Student: What is the starting design, and how does it sit on its target?

Tutor: It is a 63-residue minibinder against a DeoR-family repressor of the fructose operon from Pseudomonadota, possibly just one domain. All structures and outcomes here come from a model's prediction of the interface, not from experiments.

Target: MAEYFIRQFNVDKLILNAASIDVDRGLICTSSPVNASVARAMIDVSNRVIVVADHSKFTKSSLSVITRIEDVGVIVTDAGARGIIETVPEKLRKKFVIAH

Starting binder: MLFLSSTMKKIYKYVIKDYLPPYGVDEDDIDEIPDGDGTFILVDKNGNVYEVDADKIRPIKKK

Predicted starting complex, target first:
């Protein structure tokens, strides 16, 4: 339901709360295929995607892939993620911002 | 009713302050954001702010 309605919106920015961020595969995931479908639809119509996740979300992939890290504008997280961010390939590391 | 963790509140405040200032979204709007996988905050080009999930689209910022 929300997926169809969102495609009619003139969206500027999207703030996405991710279930998991799998840095080894470069994936941003959710636990539900229905939620993934809605998220992808909103990403398609958004000018900029901002992902929010605390450090506990840097785990292996959840069931459903929303999008790739390279396809979002920025991932904002907390200082607890610093060690994981340092392990990320250099080209993707620029996507991460630590909220202060 | 779900509450954002203190860590997630800090993250949302950072995003609102540094990435959304042209839209006039403020800190009080954060308290209405559910802390759940698959929820989204959508800002349209007119500055309207919505909470979105699989079931609903709900305005957050009031007139």
């Amino acid at each position: 339901m929300a997926e169809y309605f969102i495609r009619q919106f003139n969206v500027d920015k999207l703030i996405l709360n991710a279930a998991s961020i799998d840095v080894d595969r470069g994936l941003i995931c959710t636990s539900s295929p229905v939620n993934a479908s809605v998220a992808r639809a909103m990403i398609d119509v958004s000018n900029r995607v901002i992902v929010v996740a605390d450090h506990s979300k840097f785990t292996k992939s959840s069931l459903s892939v929303i999008t790739r890290i390279e396809d979002v504008g920025v991932i904002v997280t907390d200082a607890g993620a610093r060690g994981i961010i340092e392990t990320v390939p250099e080209k993707l590391r620029k996507k991460f911002v630590i909220a202060h | 009713m779900l509450f954002l963790s203190s860590t997630m509140k800090k993250i949302y405040k950072y995003v609102i302050k540094d990435y959304l200032p042209p839209y006039g979204v403020d800190e009080d709007d954060i308290d209405e954001i559910p802390d759940g996988d698959g929820t989204f905050i959508l800002v349209d080009k007119n500055g309207n702010v919505y909470e979105v999930d699989a079931d609903k689209i709900r305005p957050i910022k009031k007139k």

The binder's helix lays I11, Y12, V15 and Y19 across a sheet surface that includes target I15, I50, V52 and V76. Its first strand pairs with the backbone of target D12, K13 and I15, while its loop residue D37 hydrogen-bonds to target T30 and S31. Each mutant is compared with the reference, the best design so far.

Student: What happens with K17->E in the helix and L42->M in the first strand?

Tutor: Computed binding goes up, making this the reference. Neither side chain at binder position 17 has a steady contact. The methionine keeps leucine's contacts with target V11 and M42 and also reaches F9, so its flexible length may suit this hydrophobic patch.

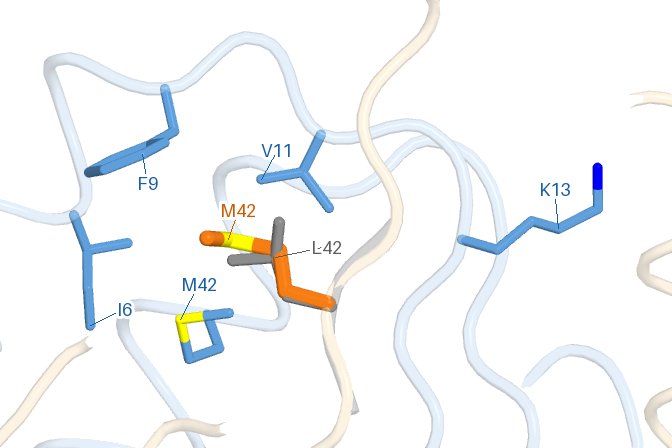
L42->M near target F9, V11 and M42, with the old side chain gray, the new one orange and target residues blue. Dashes in these pictures mark polar contacts in a single prediction; the description keeps to bonds found in a majority of the models.

Student: And I16->V in the helix with I57->R in the third strand?

Tutor: Computed binding goes down. Binder position 16 makes no lasting contact either way. Isoleucine 57 rests on target F5, I6 and F9; arginine loses I6 and brings a charge that probably suits these nonpolar neighbours poorly.

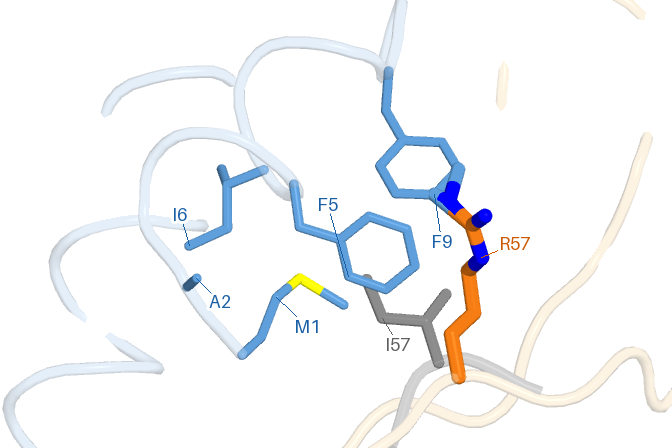
I57->R beside target F5, I6 and F9.

Student: How about the strand replacements F40->N and D53->T?

Tutor: Computed binding goes up, and both are carried forward. Phenylalanine lies against target L16, V38 and A39. Asparagine keeps L16, touches target M42 and hydrogen-bonds to the backbone of N17, which binder Y12 now bonds to as well. These polar links may explain the gain, though threonine 53, still only grazing the target, could contribute.

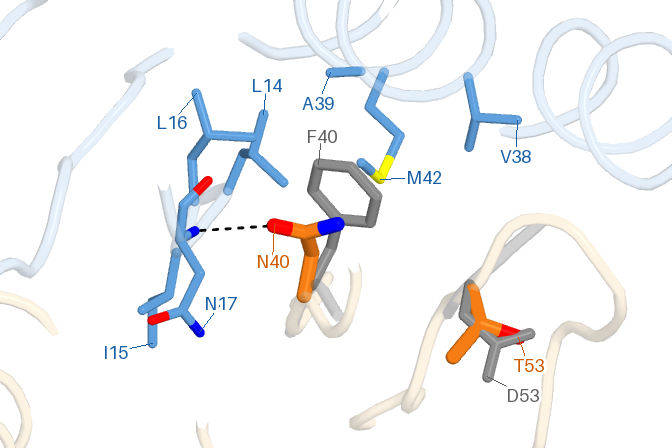
F40->N and D53->T, with target L16, N17, V38 and M42.

Student: What about T7->N and K10->I in the helix, plus V52->R in the second strand?

Tutor: This mutant's computed binding goes down. Binder position 7 still meets target D78, and isoleucine 10 settles against A99 and H100. Arginine 52 trades target I6 for V38 while keeping M42, so a charge in this oily region is a plausible cost.

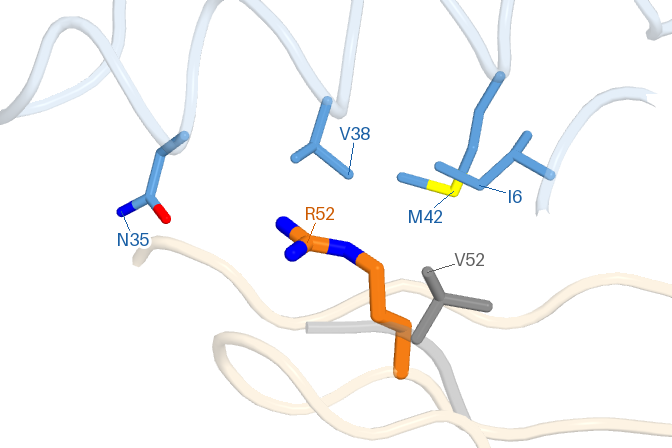
V52->R near target I6, V38 and M42.

Student: Suppose the helix takes Y12->S and Y14->W.

Tutor: Then computed binding goes down. Tryptophan retains the contacts with target V76, V97 and A99. Serine, apparently too short, loses both tyrosine's hydrogen bond to target N17 and its packing against target V52.

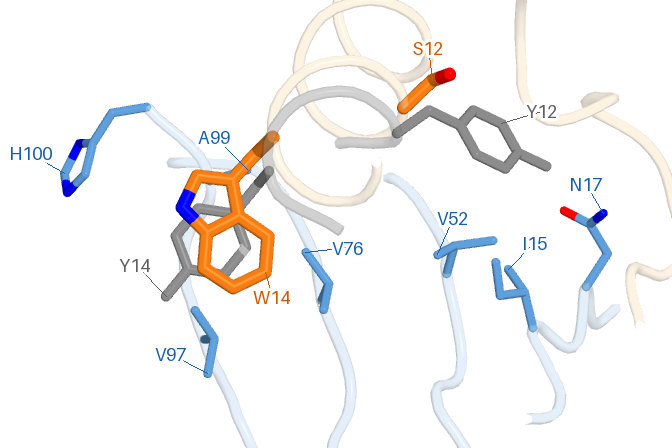
Y12->S and Y14->W, with target N17, V52, V76 and V97.

Student: What do M42->F and I57->M do on the strands?

Tutor: Computed binding goes down. Phenylalanine keeps target V11 but exchanges F9 and M42 for L14. Methionine 57 holds only F9, letting go of F5 and I6. Both remain hydrophobic, so shape seems to matter too.

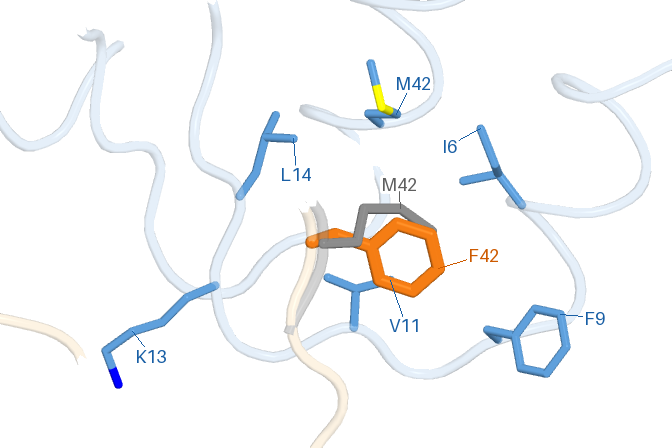
M42->F among target F9, V11, L14 and M42.

Student: And Y12->F with V43->R, in the first strand?

Tutor: Computed binding goes down sharply. Phenylalanine lacks the hydroxyl that bonds to target N17 and only brushes the surface. Arginine preserves the backbone pairing and forms a salt bridge with target D12, but sits near the positive K13. Either replacement could be responsible.

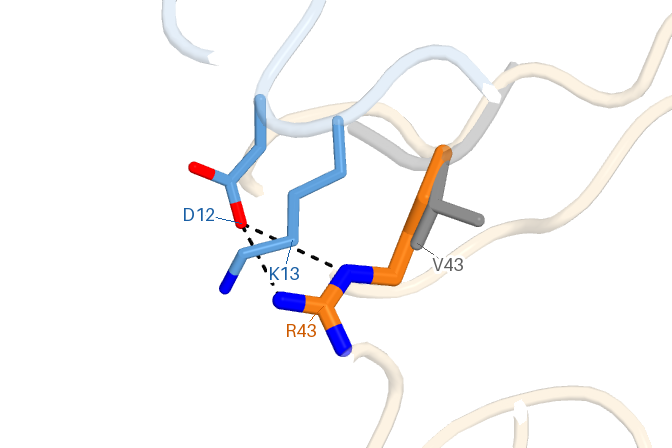
V43->R beside target D12 and K13.

Student: How does Y12->I fare with the loop replacement G38->H?

Tutor: Computed binding goes down here too. Isoleucine stays against target V52 but cannot hydrogen-bond to N17. Histidine, like glycine, hardly touches target N35, so the lost bond is a candidate, though removing glycine may also constrain the loop.

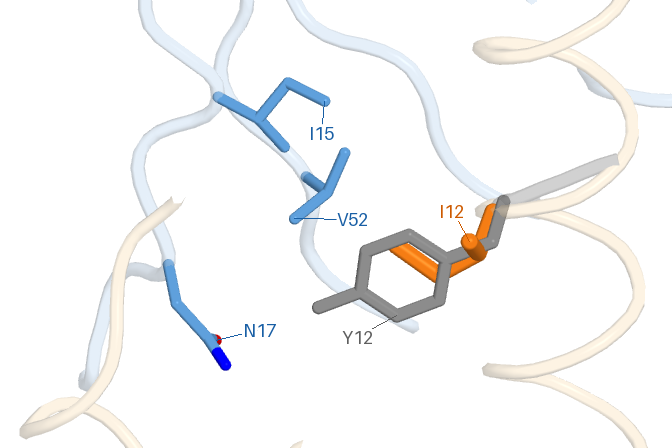
Y12->I near target I15, N17 and V52.

Student: What about V43->S and Y50->W, on the first and second strands?

Tutor: With these, computed binding goes down. Serine maintains the backbone bonds to target D12 and K13, and tryptophan leans on F9 as tyrosine does. Those contacts don't explain the drop; perhaps valine's preference for strands matters.

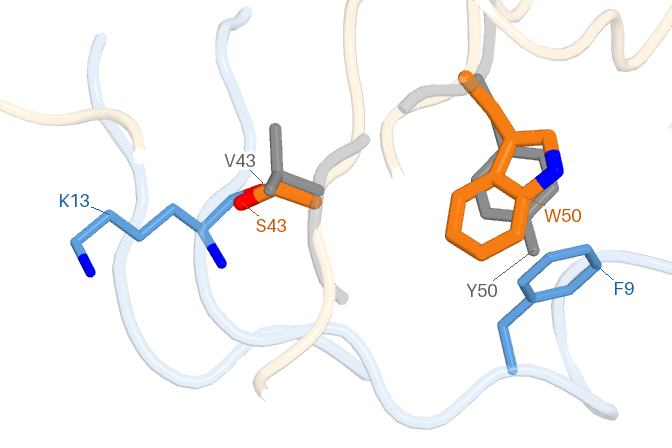
V43->S and Y50->W, with target F9 and K13.

Student: And Y14->K in the helix, with L2->S and K63->N near the ends?

Tutor: Computed binding goes up, giving a new reference. Lysine covers target V76, V97 and A99 as tyrosine does, presumably with its hydrocarbon stem. Binder K10 regains target H100, and K45 regains N10. The terminal positions make no steady contact before or after, and no single replacement can take the credit.

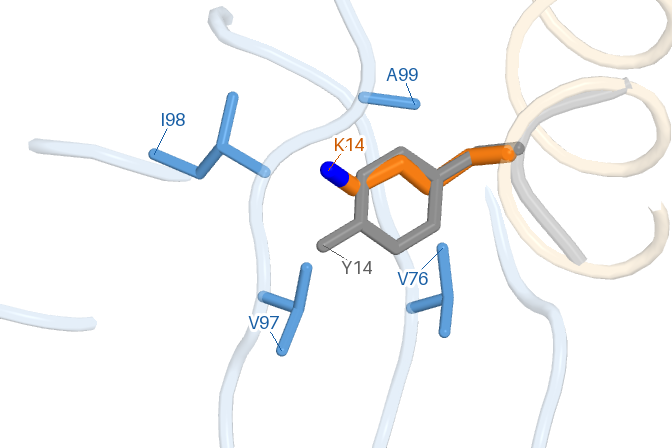
Y14->K against target V76, V97 and A99.

Student: What follows from Y12->L, D44->E in the first strand and D55->I in a loop?

Tutor: Computed binding goes down a long way. Leucine keeps target V52 but loses the N17 bond, and position 55 loses its faint touch on A2. Where aspartate 44 only skims the target, glutamate pairs with the backbone of D12 and K13, suggesting a shifted strand. It forms a salt bridge with K13 but approaches the like-charged D12.

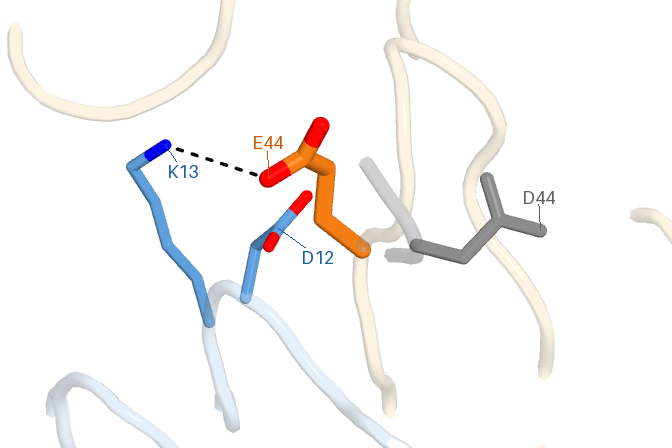
D44->E near target D12 and K13, with the old binder overlaid on the new pose.

Student: How about Y19->E in the helix, with P34->S and G36->E in a loop?

Tutor: Computed binding stays about level, and the reference stands. Tyrosine lies on target I50 and V74; glutamate gives up V74 but forms salt bridges with K13 and R48. Glutamate 36 bonds to target N17 through its backbone, while position 34 stays clear. These gains may offset losses that include binder Y12's bond to N17, which is evidently not indispensable.

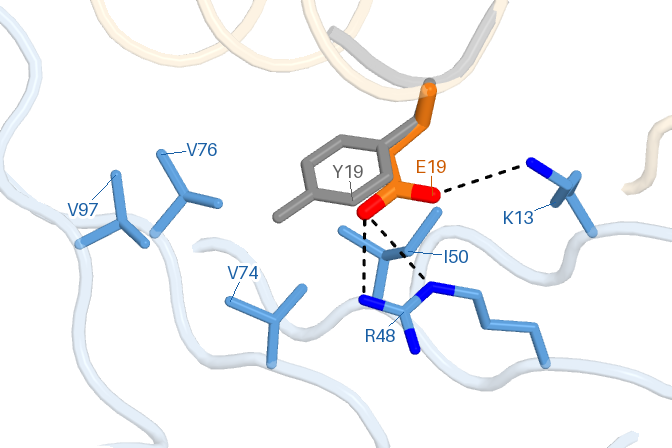
Y19->E near target K13, R48, I50 and V74.

Student: What of I11->N in the helix with D44->Q?

Tutor: Computed binding goes down steeply. Isoleucine nestles against target V52, D54, V76 and T77, and asparagine abandons them all. Glutamine 44 adds a hydrogen bond to the backbone of target N10. The vacated hydrophobic site is the likelier cause.

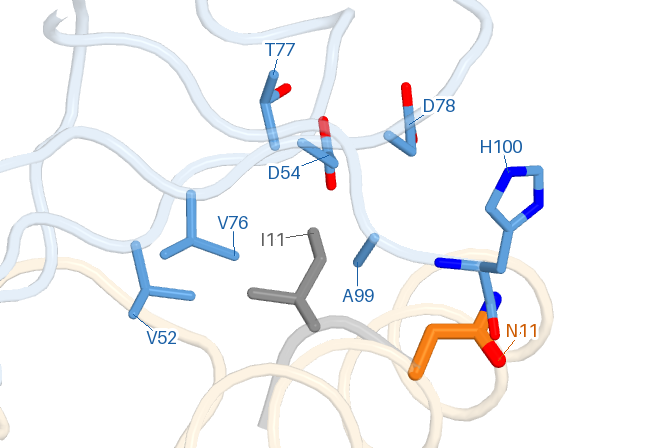
I11->N, with target V52, D54, V76 and T77.

Student: And I11->F, Y19->W and G36->N together?

Tutor: Computed binding goes down. Phenylalanine spreads onto target A53, D78 and A99, tryptophan adds V76, and asparagine's backbone bonds to N17. Yet binder Y12 loses target N17 and V52, and M8 loses D54. The larger rings may displace their neighbours on the helix.

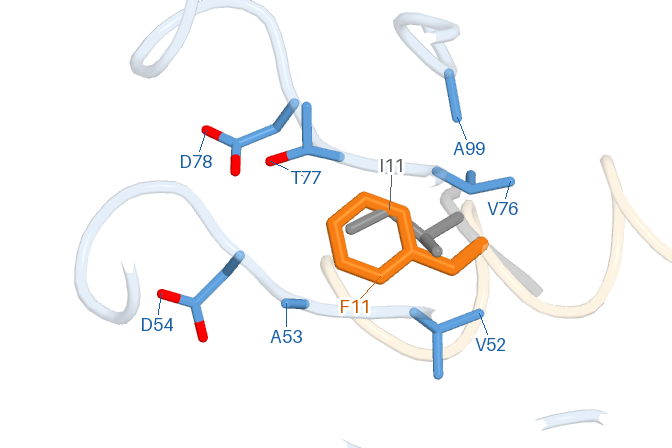
I11->F among target V52, D54, V76 and D78.

Student: What happens with Y19->N, D37->G and V52->I?

Tutor: Again computed binding goes down. Asparagine keeps target I50 and gains a backbone bond to K13, but loses V74 without forming glutamate's salt bridges. Binder position 52 still touches target M42. Glycine erases all of D37's contacts, including the bonds to target T30 and S31, a likely cost.

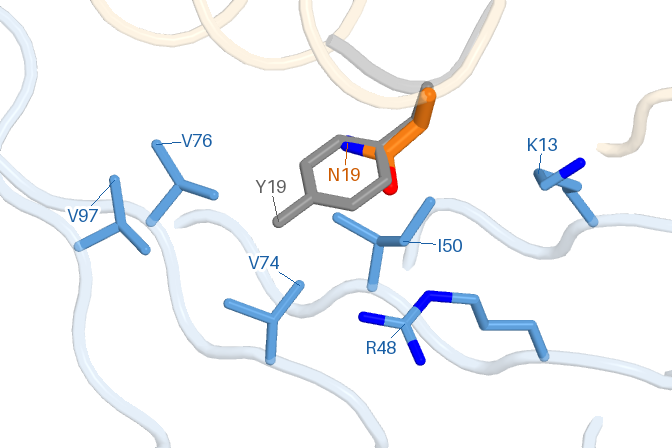
Y19->N near target K13, I50 and V74.

Student: And Y19->W with N40->H and T53->F?

Tutor: Computed binding goes down for this combination. Tryptophan extends to target V76 and V97, histidine keeps the bond to N17's backbone, and phenylalanine finds no steady partner. As in the earlier Y19->W mutant, binder M8 loses target D54 and Y12 loses N17, hinting that the bulk disturbs the helix.

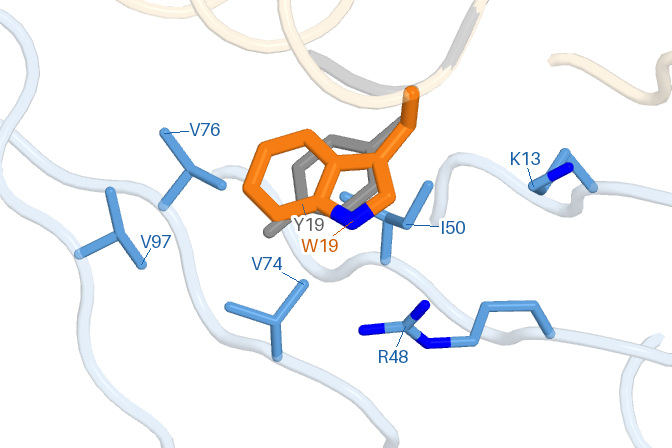
Y19->W against target I50, V74, V76 and V97.

Student: How do I11->Y and M42->I fare?

Tutor: Computed binding goes down by a large margin. Tyrosine hydrogen-bonds to target D78 but loses V76, while binder T7 and M8 shed contacts. Isoleucine 42 keeps methionine's partners and adds target I6. A poor fit at position 11 would agree with the other mutants there.

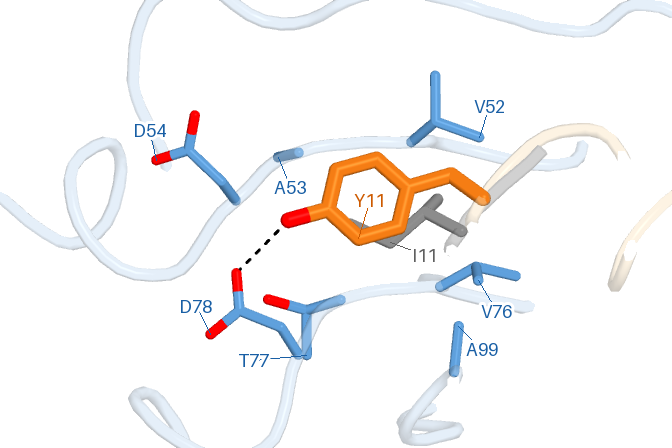
I11->Y near target V52, V76 and D78.

Student: What about K10->R, with D37->L and T39->S in the loop?

Tutor: Computed binding goes down. Arginine meets target H100 just as lysine does. Leucine cannot make aspartate's hydrogen bonds to target T30 and S31, and serine loses threonine's backbone bond to N17. The loop seems to lose its polar anchoring.

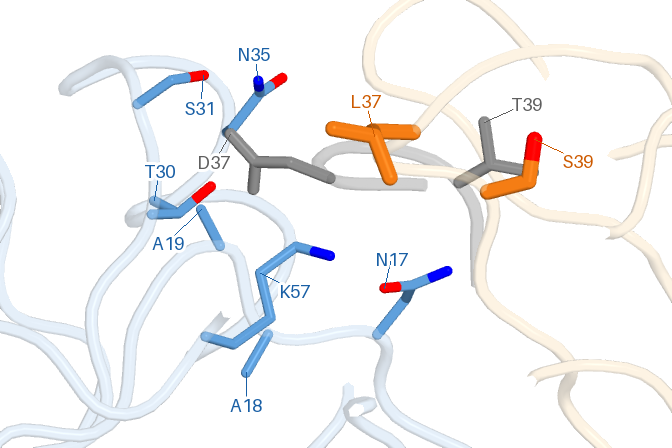
D37->L and T39->S, with target N17, T30 and S31.

Student: Which design comes out best overall?

Tutor: The one carrying L2->S, Y14->K, K17->E, F40->N, L42->M, D53->T and K63->N. Its computed binding is far above the start's, and its interface is confidently predicted.

Final binder: MSFLSSTMKKIYKKVIEDYLPPYGVDEDDIDEIPDGDGTNIMVDKNGNVYEVTADKIRPIKKN

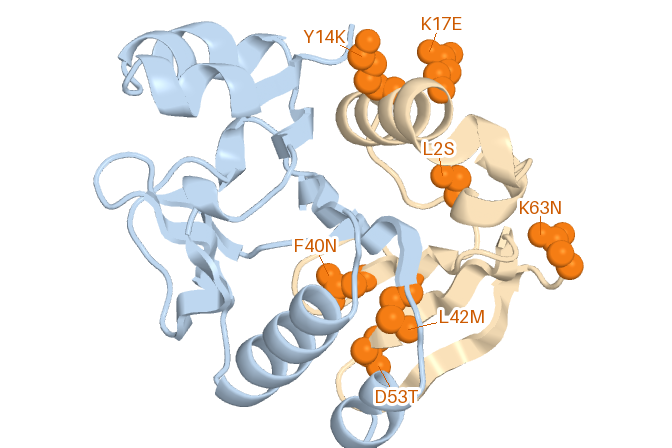
The final complex, with the target pale blue, the binder pale orange and side chains that differ from the start as orange spheres.

Student: So what does this target want from a binder?

Tutor: Replacements always come in groups here, so individual preferences are inferred. On the binder's helix, the predictions favor a compact hydrophobic isoleucine at 11 against target V52 and V76, and a tyrosine at 12 that can both pack and reach target N17. Lysine serves at 14, and position 19 takes tyrosine or, apparently, a glutamate facing target K13 and R48.

They also favor backbone pairing through binder I41 and V43, with methionine at 42 and isoleucine at 57 covering the hydrophobic patch around target F9. Nearby polar sites suit aspartate at 37, bonding to target T30 and S31, and asparagine at 40, bonding to the backbone of N17.

The predictions argue against polar or aromatic residues at 11, tryptophan at 19, arginine at 52 or 57, long charged side chains at 43 or 44, and removing D37's carboxylate. Extra contacts alone do not ensure better computed binding, especially when neighbouring residues lose theirs.